# How an antibody Fv reads the strand face of a Thermosporothrix DUF3224 protein

The surface covered here is mostly β-strand: a greasy, aromatic patch with a tryptophan in it, bordered by loops rich in glutamate. It belongs to a DUF3224 domain-containing protein from Thermosporothrix, a family whose name simply marks a domain of unknown function. The binder is an antibody Fv. All structures and effects below come from computer prediction, not measurement, and real binding may differ.

Target sequence: MGKRCTSNFKVISWEPQPYDEPEKGATLYRTDLKKVFSGALEAESTVCMLSCESEDGKGYVATERITGRLGERFGSFVVQHGGAMEGDKLVETFGYIVPGSGTDELRGLKGRCSFEHTEQAALFHLDYEFEA

Starting antibody, heavy and light chains: VH: EVQLVESGGGLVQPGGSLRLSCAASGYTITYSYIHWVRQAPGKGLEWVGYNIPIYDYSNYNEKFKGRFTISSDKSKNTAYLQMNSLRAEDTAVYYCSRQWILSPVDYWGQGTLVTVSS VL: DIQMTQSPSSLSASVGDRVTITCRASQAIGRQLAWYQQKPGKAPKLLIYSASKLYTGVPSRFSGSGSGTDFTLTISSLQPEDFATYYCQEYSRNKYTFGQGTKVEIK

The predicted pose of the binder on its target:
Amino acid sequence: MGKRCTSNFKVISWEPQPYDEPEKGATLYRTDLKKVFSGALEAESTVCMLSCESEDGKGYVATERITGRLGERFGSFVVQHGGAMEGDKLVETFGYIVPGSGTDELRGLKGRCSFEHTEQAALFHLDYEFEA
Amino acid sequence: EVQLVESGGGLVQPGGSLRLSCAASGYTITYSYIHWVRQAPGKGLEWVGYNIPIYDYSNYNEKFKGRFTISSDKSKNTAYLQMNSLRAEDTAVYYCSRQWILSPVDYWGQGTLVTVSS
Amino acid sequence: DIQMTQSPSSLSASVGDRVTITCRASQAIGRQLAWYQQKPGKAPKLLIYSASKLYTGVPSRFSGSGSGTDFTLTISSLQPEDFATYYCQEYSRNKYTFGQGTKVEIK
Repeated sequence: MGKRCTSNFKVISWEPQPYDEPEKGATLYRTDLKKVFSGALEAESTVCMLSCESEDGKGYVATERITGRLGERFGSFVVQHGGAMEGDKLVETFGYIVPGSGTDELRGLKGRCSFEHTEQAALFHLDYEFEA
Repeated sequence: EVQLVESGGGLVQPGGSLRLSCAASGYTITYSYIHWVRQAPGKGLEWVGYNIPIYDYSNYNEKFKGRFTISSDKSKNTAYLQMNSLRAEDTAVYYCSRQWILSPVDYWGQGTLVTVSS
Repeated sequence: DIQMTQSPSSLSASVGDRVTITCRASQAIGRQLAWYQQKPGKAPKLLIYSASKLYTGVPSRFSGSGSGTDFTLTISSLQPEDFATYYCQEYSRNKYTFGQGTKVEIK
């Protein structure tokens, strides 16, 4: 019943803004960015990312609206995802399709997602199904 | 530890092209920004642009858009500055530098000299 | 784009002097400002980030202050190794701007 697809993506805009600048501790940033996906997903997205970055580690969470074509279905959906690093080491990741966020032909879409960065590509993995 | 080594500088004619390399060691460039900053003889520092390897995204000082391209190759842990349509005023030492967080750059290479002259 | 103006362009000072360098941004940049030191023939080195945070290994005689548009680098007691050119740099947005630099020379 469930399907898995993989797409390439590329960031096409990157707009960081600080929103919490304490004298002690890491600055918190909101970054607005946009992506383009190709492959199984032919789409664009807008992302609101919240991050905390320090010399010892980094963390982020994001809400991302993806609009376009998944296979033969057109519509939009929202994913929420995040990750954390200690130094250069990735120690935590998560990603999911926000329930109820699918529109048009993507209505009922649910599942999980992940982002993978290899030496050759930036990849988006989607494990999904549609509620009947 | 963290080291950045620029290479590829030299003498080039006006209108020519040159590609600079910034080889990183002691860390993985994937989760950082790599900046290029130049300094003309006797002048101050001028930001050229950066690449974010994990996002395959580059941004530039508007002055250089269209002529300069910044990229990276995660498999070689190396960043690049491709310079086209070079002019005499592009003569400078070109530095690469690392930005580990959304903050200032913290490590710099030694620089590589580019001379644009007839 | 943001313009960064440093003051003064150069100064002469003696060992032991208190030195103050200022940097003004053309629009508000919060605390997203760094200070660098550069000696002749060398790459710049980071001294201060986030306007006032001392980078690891930097002597405590260096300090920074300010927010918004006006920023100051202070060297409380100038040492022989502090004769150099100092640059401010903003990193508040997706583009970056250096000040024109301040040369600190021996009197």

Numbering runs sequentially along each chain, so it won't match the usual antibody schemes. In the starting model, the heavy chain covers target Val11 to Trp14 with CDR-H2 and reaches target Glu53 and Lys58 with CDR-H3. The light chain sits along the rim, near target Glu15, Glu21 and Gly25. Each trial is compared with the parent, meaning the best design so far.

## CDR-H1 and CDR-H2 over the strand patch

Trial 1 combines heavy Y31G + heavy Y57L + light N94G. It ranks worse than the parent, which stays. Gly31 keeps the backbone hydrogen bond to target Lys58 but loses Tyr31's packing on Met85. Leu57 still covers target Ile12, Ser13 and Trp14, but no longer Val11. Light Gly94 has no side chain to replace Asn94's hydrogen bonds to Glu15 and the backbone of Trp14. Lost side-chain contact probably explains the drop, though the three shares can't be separated.

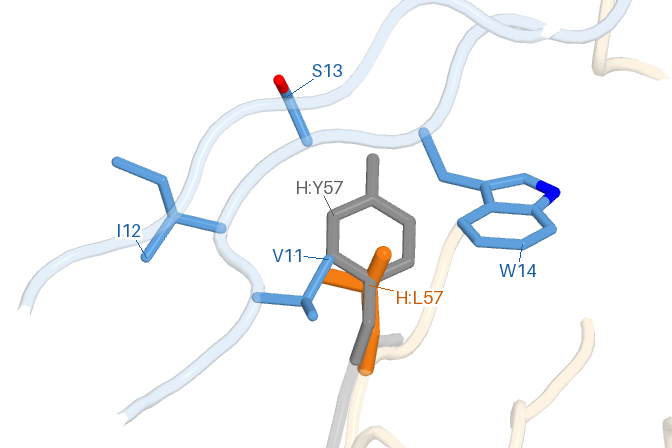
Close-up of heavy Y57L, with the old side chain in gray, the new one in orange and target Val11, Ile12, Ser13 and Trp14 in blue. Dashes in these pictures mark polar contacts in a single prediction; the text follows the consensus of the predictions, so the two can differ.

Trial 2 tests heavy Y31E + heavy I52V + heavy I54F, and computed binding goes down by a large margin. The parent is kept. In it, Tyr31 packs on target Met85, Ile52 on Trp14 and Ile54 on His117. The model settles on no reliable placement for the variant, so there are no new contacts to compare. A charged Glu31 beside Met85 is a plausible problem, but nothing here isolates it from the other two replacements.

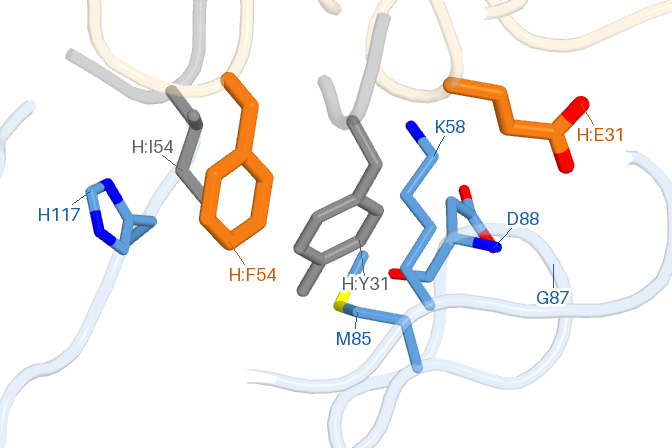
Close-up of heavy Y31E and heavy I54F with target Lys58, Met85, Gly87, Asp88 and His117.

## CDR-H3 and the light-chain rim

Trial 3 brings in heavy I101V + heavy L102Y + light N94Y. By the score it is level with the parent, which remains in place. Val101 packs on target Glu53 and Ser54 just as Ile101 did. Tyr102 keeps its backbone hydrogen bonds to Tyr29 and Glu53 and its packing on Pro16 and Tyr29, but not the packing on Glu53. Light Tyr94 swaps Asn94's hydrogen bonds for packing on Glu15 and Pro16. Heavy Asp106 now lies near target Glu55, two like charges. The gains and losses seem to cancel.

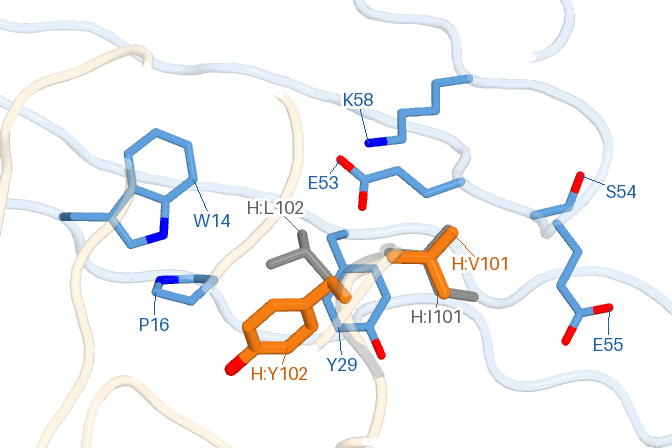
Close-up of heavy L102Y and heavy I101V with target Trp14, Pro16, Tyr29, Glu53, Ser54, Glu55 and Lys58.

Trial 4 is a single replacement, light R31T. It is predicted neither to stabilize nor to destabilize the complex noticeably, so the parent stands. Arg31 hydrogen-bonds target Glu21 through its own backbone and also reaches that residue's backbone with its side chain. Thr31 keeps one hydrogen bond to Glu21, while neighboring light Gln32 loses its own. A small polar side chain can apparently do enough here.

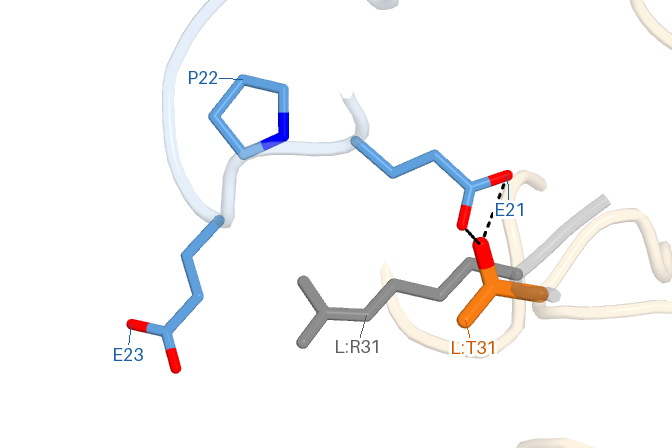
Close-up of light R31T with target Glu21, Pro22 and Glu23.

Trial 5 takes light N94Y alone. The variant ranks about even with the parent, and the parent is retained. Asn94's hydrogen bonds to target Glu15 and the Trp14 backbone give way to Tyr94 packing on Glu15, and light Gln32 again loses its bond to Glu21. Contact from the larger aromatic ring may offset the lost polar contacts.

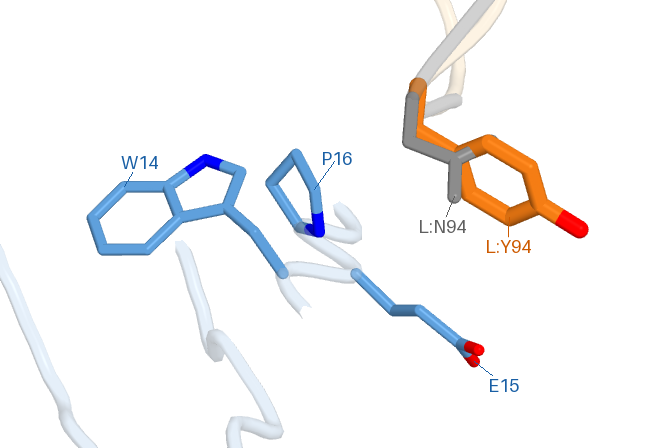
Close-up of light N94Y with target Trp14, Glu15 and Pro16.

Trial 6 joins heavy W100T + heavy L102Y + light R31Y. It is expected to bind about as strongly as the parent, which isn't replaced. Trp100 had contacted target Lys58, Gly87 and Asp88; Thr100 holds no steady contact. Tyr102 moves from Pro16, Tyr29 and Glu53 to Ser54 and Glu55, and light Tyr31 packs on Glu21. Elsewhere, heavy Tyr31 gains packing on Lys58, and light Lys53 shifts its hydrogen bond from the backbone of Gly25 to that of Glu23. So many contacts move that the even result has no single explanation.

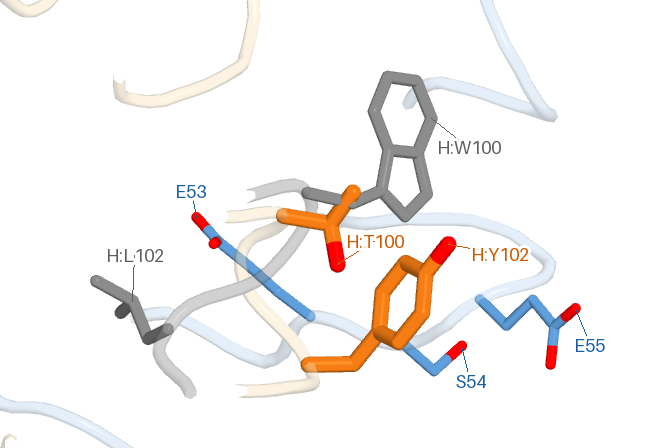
Close-up of heavy L102Y and heavy W100T, with the old binder laid onto the new pose, beside target Glu53, Ser54 and Glu55.

## CDR-H2 against the tryptophan

Trial 7 changes one residue, heavy Y57E. It is expected to be a much weaker binder, and the parent carries on. Tyr57 lies across target Val11, Ile12, Ser13 and Trp14; with Glu57 the model finds no dependable pose. The likely reason is that a negative charge suits this largely nonpolar patch badly.

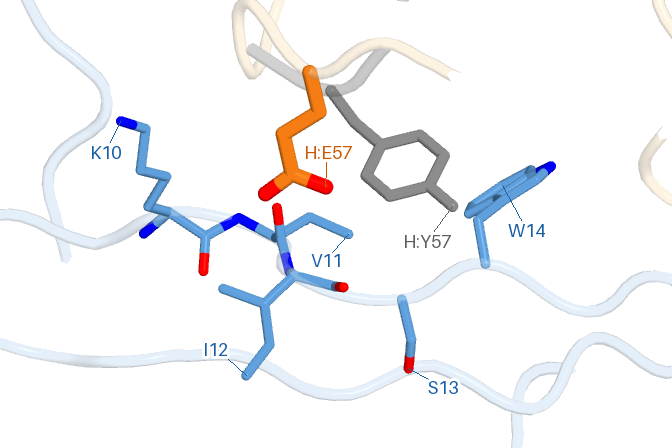
Close-up of heavy Y57E, with the variant laid onto the earlier design's pose, beside target Lys10, Val11, Ile12, Ser13 and Trp14.

Trial 8 makes heavy I52V on its own. The variant is inferior by the score, so the parent holds. Ile52 packs on target Trp14, whereas Val52 makes no steady contact. The shorter side chain probably fills the space beside the tryptophan less well. Light Lys53 picks up a hydrogen bond to the backbone of Pro22, but light Gln32 loses one to Glu21.

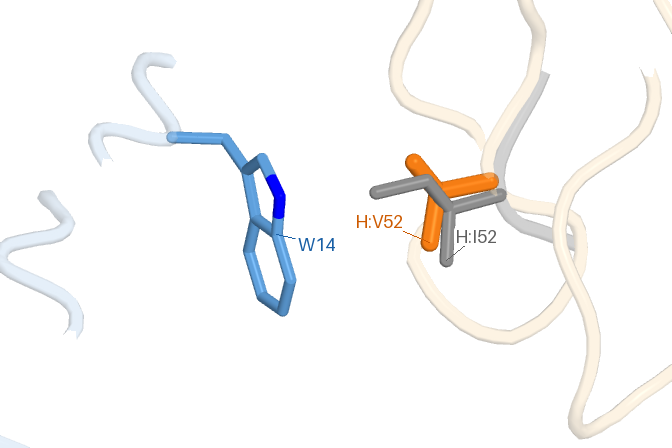
Close-up of heavy I52V with target Trp14.

## CDR-L1 and the tip of CDR-H3

Trial 9 puts in light G30R. Computed binding barely moves, and the parent is unchanged. Gly30 only grazes target Glu21, while Arg30 packs against it. Their opposite charges should be compatible, but light Gln32 gives up its hydrogen bond to the same glutamate, which may use up the benefit.

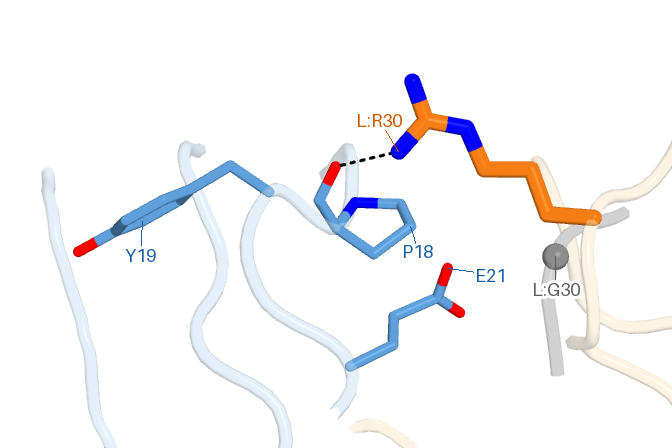
Close-up of light G30R with target Pro18, Tyr19 and Glu21.

Trial 10 swaps in heavy W100Q. Its predicted rank matches the parent's, so the parent stays. Trp100 has a backbone hydrogen bond to target Lys58 and packs on Lys58, Gly87 and Asp88. Gln100 retains little beyond a glancing touch on Glu53. The tryptophan's contacts, numerous as they look, seem to add little in the model.

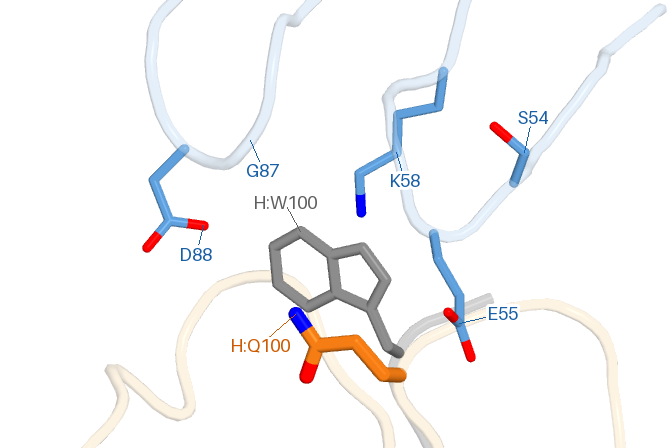
Close-up of heavy W100Q with target Ser54, Glu55, Lys58, Gly87 and Asp88.

## CDR-H2 position 55 and its surroundings

Trial 11 combines heavy T28R + heavy Y55P + heavy S103G. It ranks better than the parent and becomes the new parent. Pro55 still packs on target Val11 and Trp14 but lacks Tyr55's backbone hydrogen bond with Val11. Residues 28 and 103 only skim target Asp88 and Tyr29, before and after. Light Lys53 gains a hydrogen bond to the backbone of Pro22, yet several heavy-chain contacts disappear. The contacts don't explain the improvement, and the trial can't assign it.

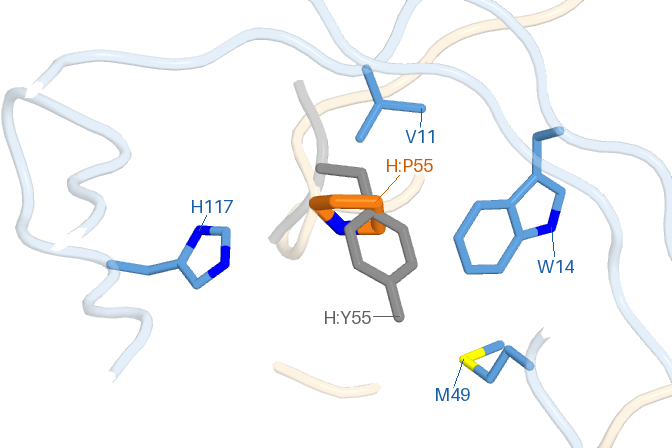
Close-up of heavy Y55P with target Val11, Trp14, Met49 and His117.

Trial 12 applies heavy P55Y to that design, keeping Arg28 and Gly103. Computed binding goes up again, making this the parent. Both side chains pack on target Val11 and Trp14. With Tyr55, however, heavy Tyr33 regains packing on Trp14, heavy Ile54 its backbone hydrogen bond to His117, and light Arg31 one to Glu21. Heavy Trp100 loses packing on Glu55. An aromatic ring probably suits the tryptophan's neighborhood better than proline.

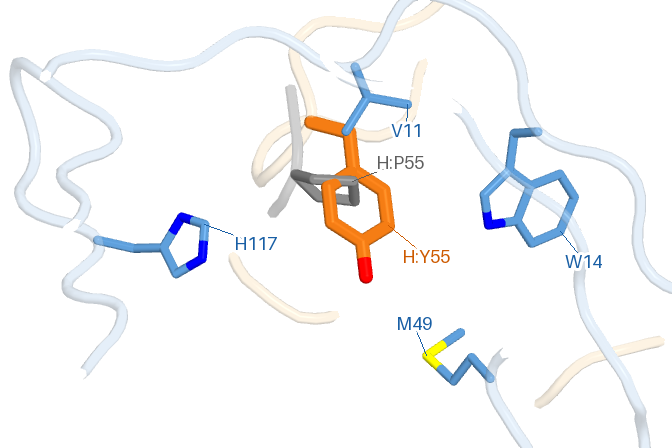
Close-up of heavy P55Y with target Val11, Trp14, Met49 and His117.

Trial 13 groups heavy Y55K + light R31P + light K53Y. It is predicted to destabilize the complex severely, and the parent remains. No trustworthy pose emerges. The parent had Tyr55 on target Val11 and Trp14, light Arg31 in a salt bridge with Glu23, and light Lys53 bonded to the backbone of Gly25. Removing two positive charges from an acidic rim and adding one beside a greasy patch looks unfavorable, but the blame can't be divided.

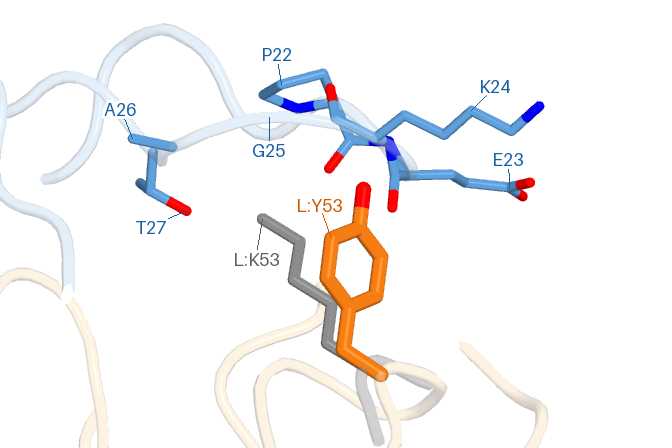
Close-up of light K53Y, with the variant laid onto the earlier design's pose, beside target Pro22, Glu23, Lys24, Gly25, Ala26 and Thr27.

## Heavy positions 52, 101 and 28

Trial 14 introduces heavy I52P. The result is expected to be a weaker binder, and the parent is kept. Pro52 loses Ile52's packing on target Trp14. New light-chain contacts, Arg31 on Glu23 and a Tyr49 hydrogen bond to Glu55, don't make up for it. As with valine here, a smaller side chain appears to leave the tryptophan poorly covered.

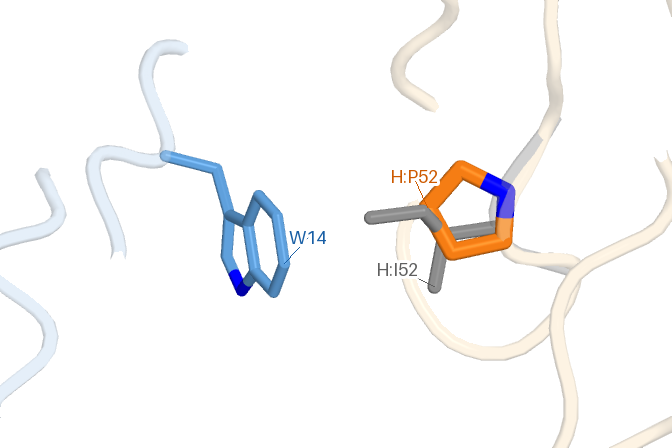
Close-up of heavy I52P with target Trp14.

Trial 15 replaces one CDR-H3 residue, heavy I101T. The variant is superior by the score and becomes the parent. Thr101 packs on target Glu53 and Ser54, as Ile101 did, and its polar character may suit them better. Around it, heavy Tyr55 gains packing on His117, heavy Trp100 on Glu55, and heavy Leu102 a backbone hydrogen bond to Tyr29. Some light-chain contacts with Glu21 and Glu55 are lost.

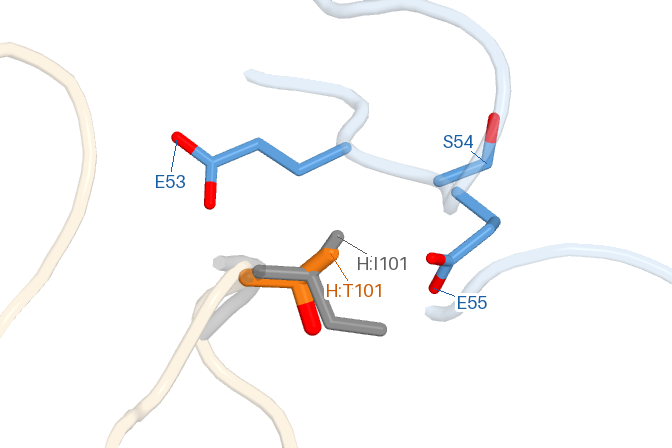
Close-up of heavy I101T with target Glu53, Ser54 and Glu55.

Trial 16 tries heavy R28S. The two designs come out roughly equal in the prediction, so Arg28 stays. Arg28 only brushes target Asp88 and Glu119, while Ser28 makes a backbone hydrogen bond to Asp88 and heavy Trp100 adds packing on Gly87. Why these extra contacts bring no gain isn't clear from the model.

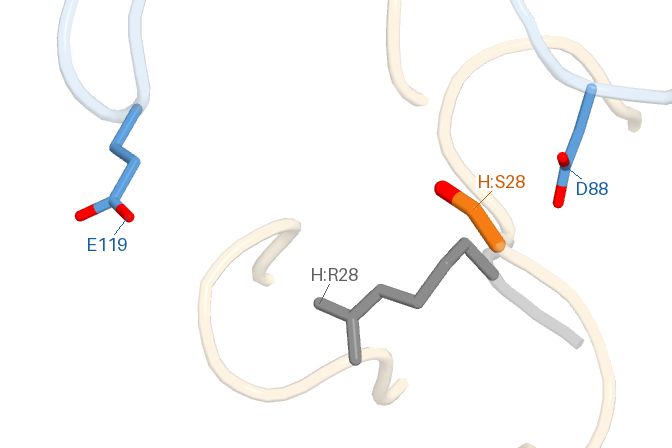
Close-up of heavy R28S with target Asp88 and Glu119.

## The final design and what this target wants

The best design is the one from trial 15. It differs from the start by heavy T28R + heavy I101T + heavy S103G and is predicted to be a far stronger binder.

Final antibody, heavy and light chains: VH: EVQLVESGGGLVQPGGSLRLSCAASGYRITYSYIHWVRQAPGKGLEWVGYNIPIYDYSNYNEKFKGRFTISSDKSKNTAYLQMNSLRAEDTAVYYCSRQWTLGPVDYWGQGTLVTVSS VL: DIQMTQSPSSLSASVGDRVTITCRASQAIGRQLAWYQQKPGKAPKLLIYSASKLYTGVPSRFSGSGSGTDFTLTISSLQPEDFATYYCQEYSRNKYTFGQGTKVEIK

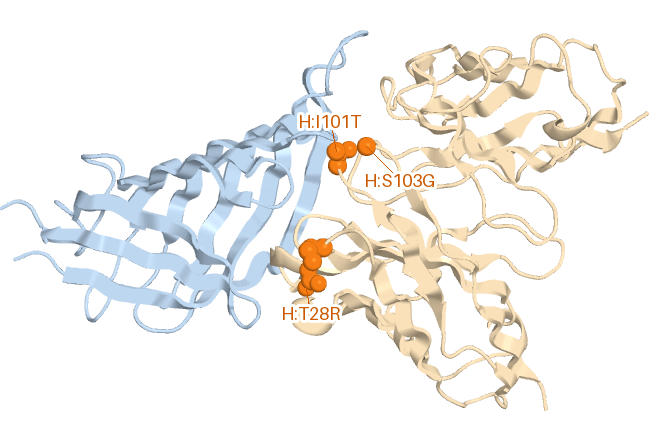
The whole final complex, with the target in pale blue, the binder in pale orange and the side chains that differ from the start as orange spheres.

The predictions favor a well-filled, nonpolar CDR-H2 over target Val11 to Trp14. Heavy position 52 wants isoleucine, since valine and proline each lose ground alone. Position 57 wants a large aromatic such as tyrosine and should not carry a negative charge; leucine there fared worse only in company. Position 55 favors tyrosine over proline, while lysine is suspect but was never tested alone. Heavy Tyr31 and Ile54 look worth keeping, with the same caution.

In CDR-H3, threonine at 101 is favored beside target Glu53 and Ser54. Position 100 is tolerant, and tyrosine at 102 was neutral in mixed trials. Arg28 and Gly103 arrived together. Serine does as well as arginine at 28, so the arginine itself may not be essential, but glycine's share is untested.

The light-chain rim is forgiving: threonine at 31, tyrosine at 94 and arginine at 30 all hold level. Near target Glu21 and Glu23, polar or positive side chains make sense, and losing both Arg31 and Lys53 is a risk to avoid. Heavy Asp106 still sits close to target Glu55 in the final model, a pairing of like charges that no trial here addresses.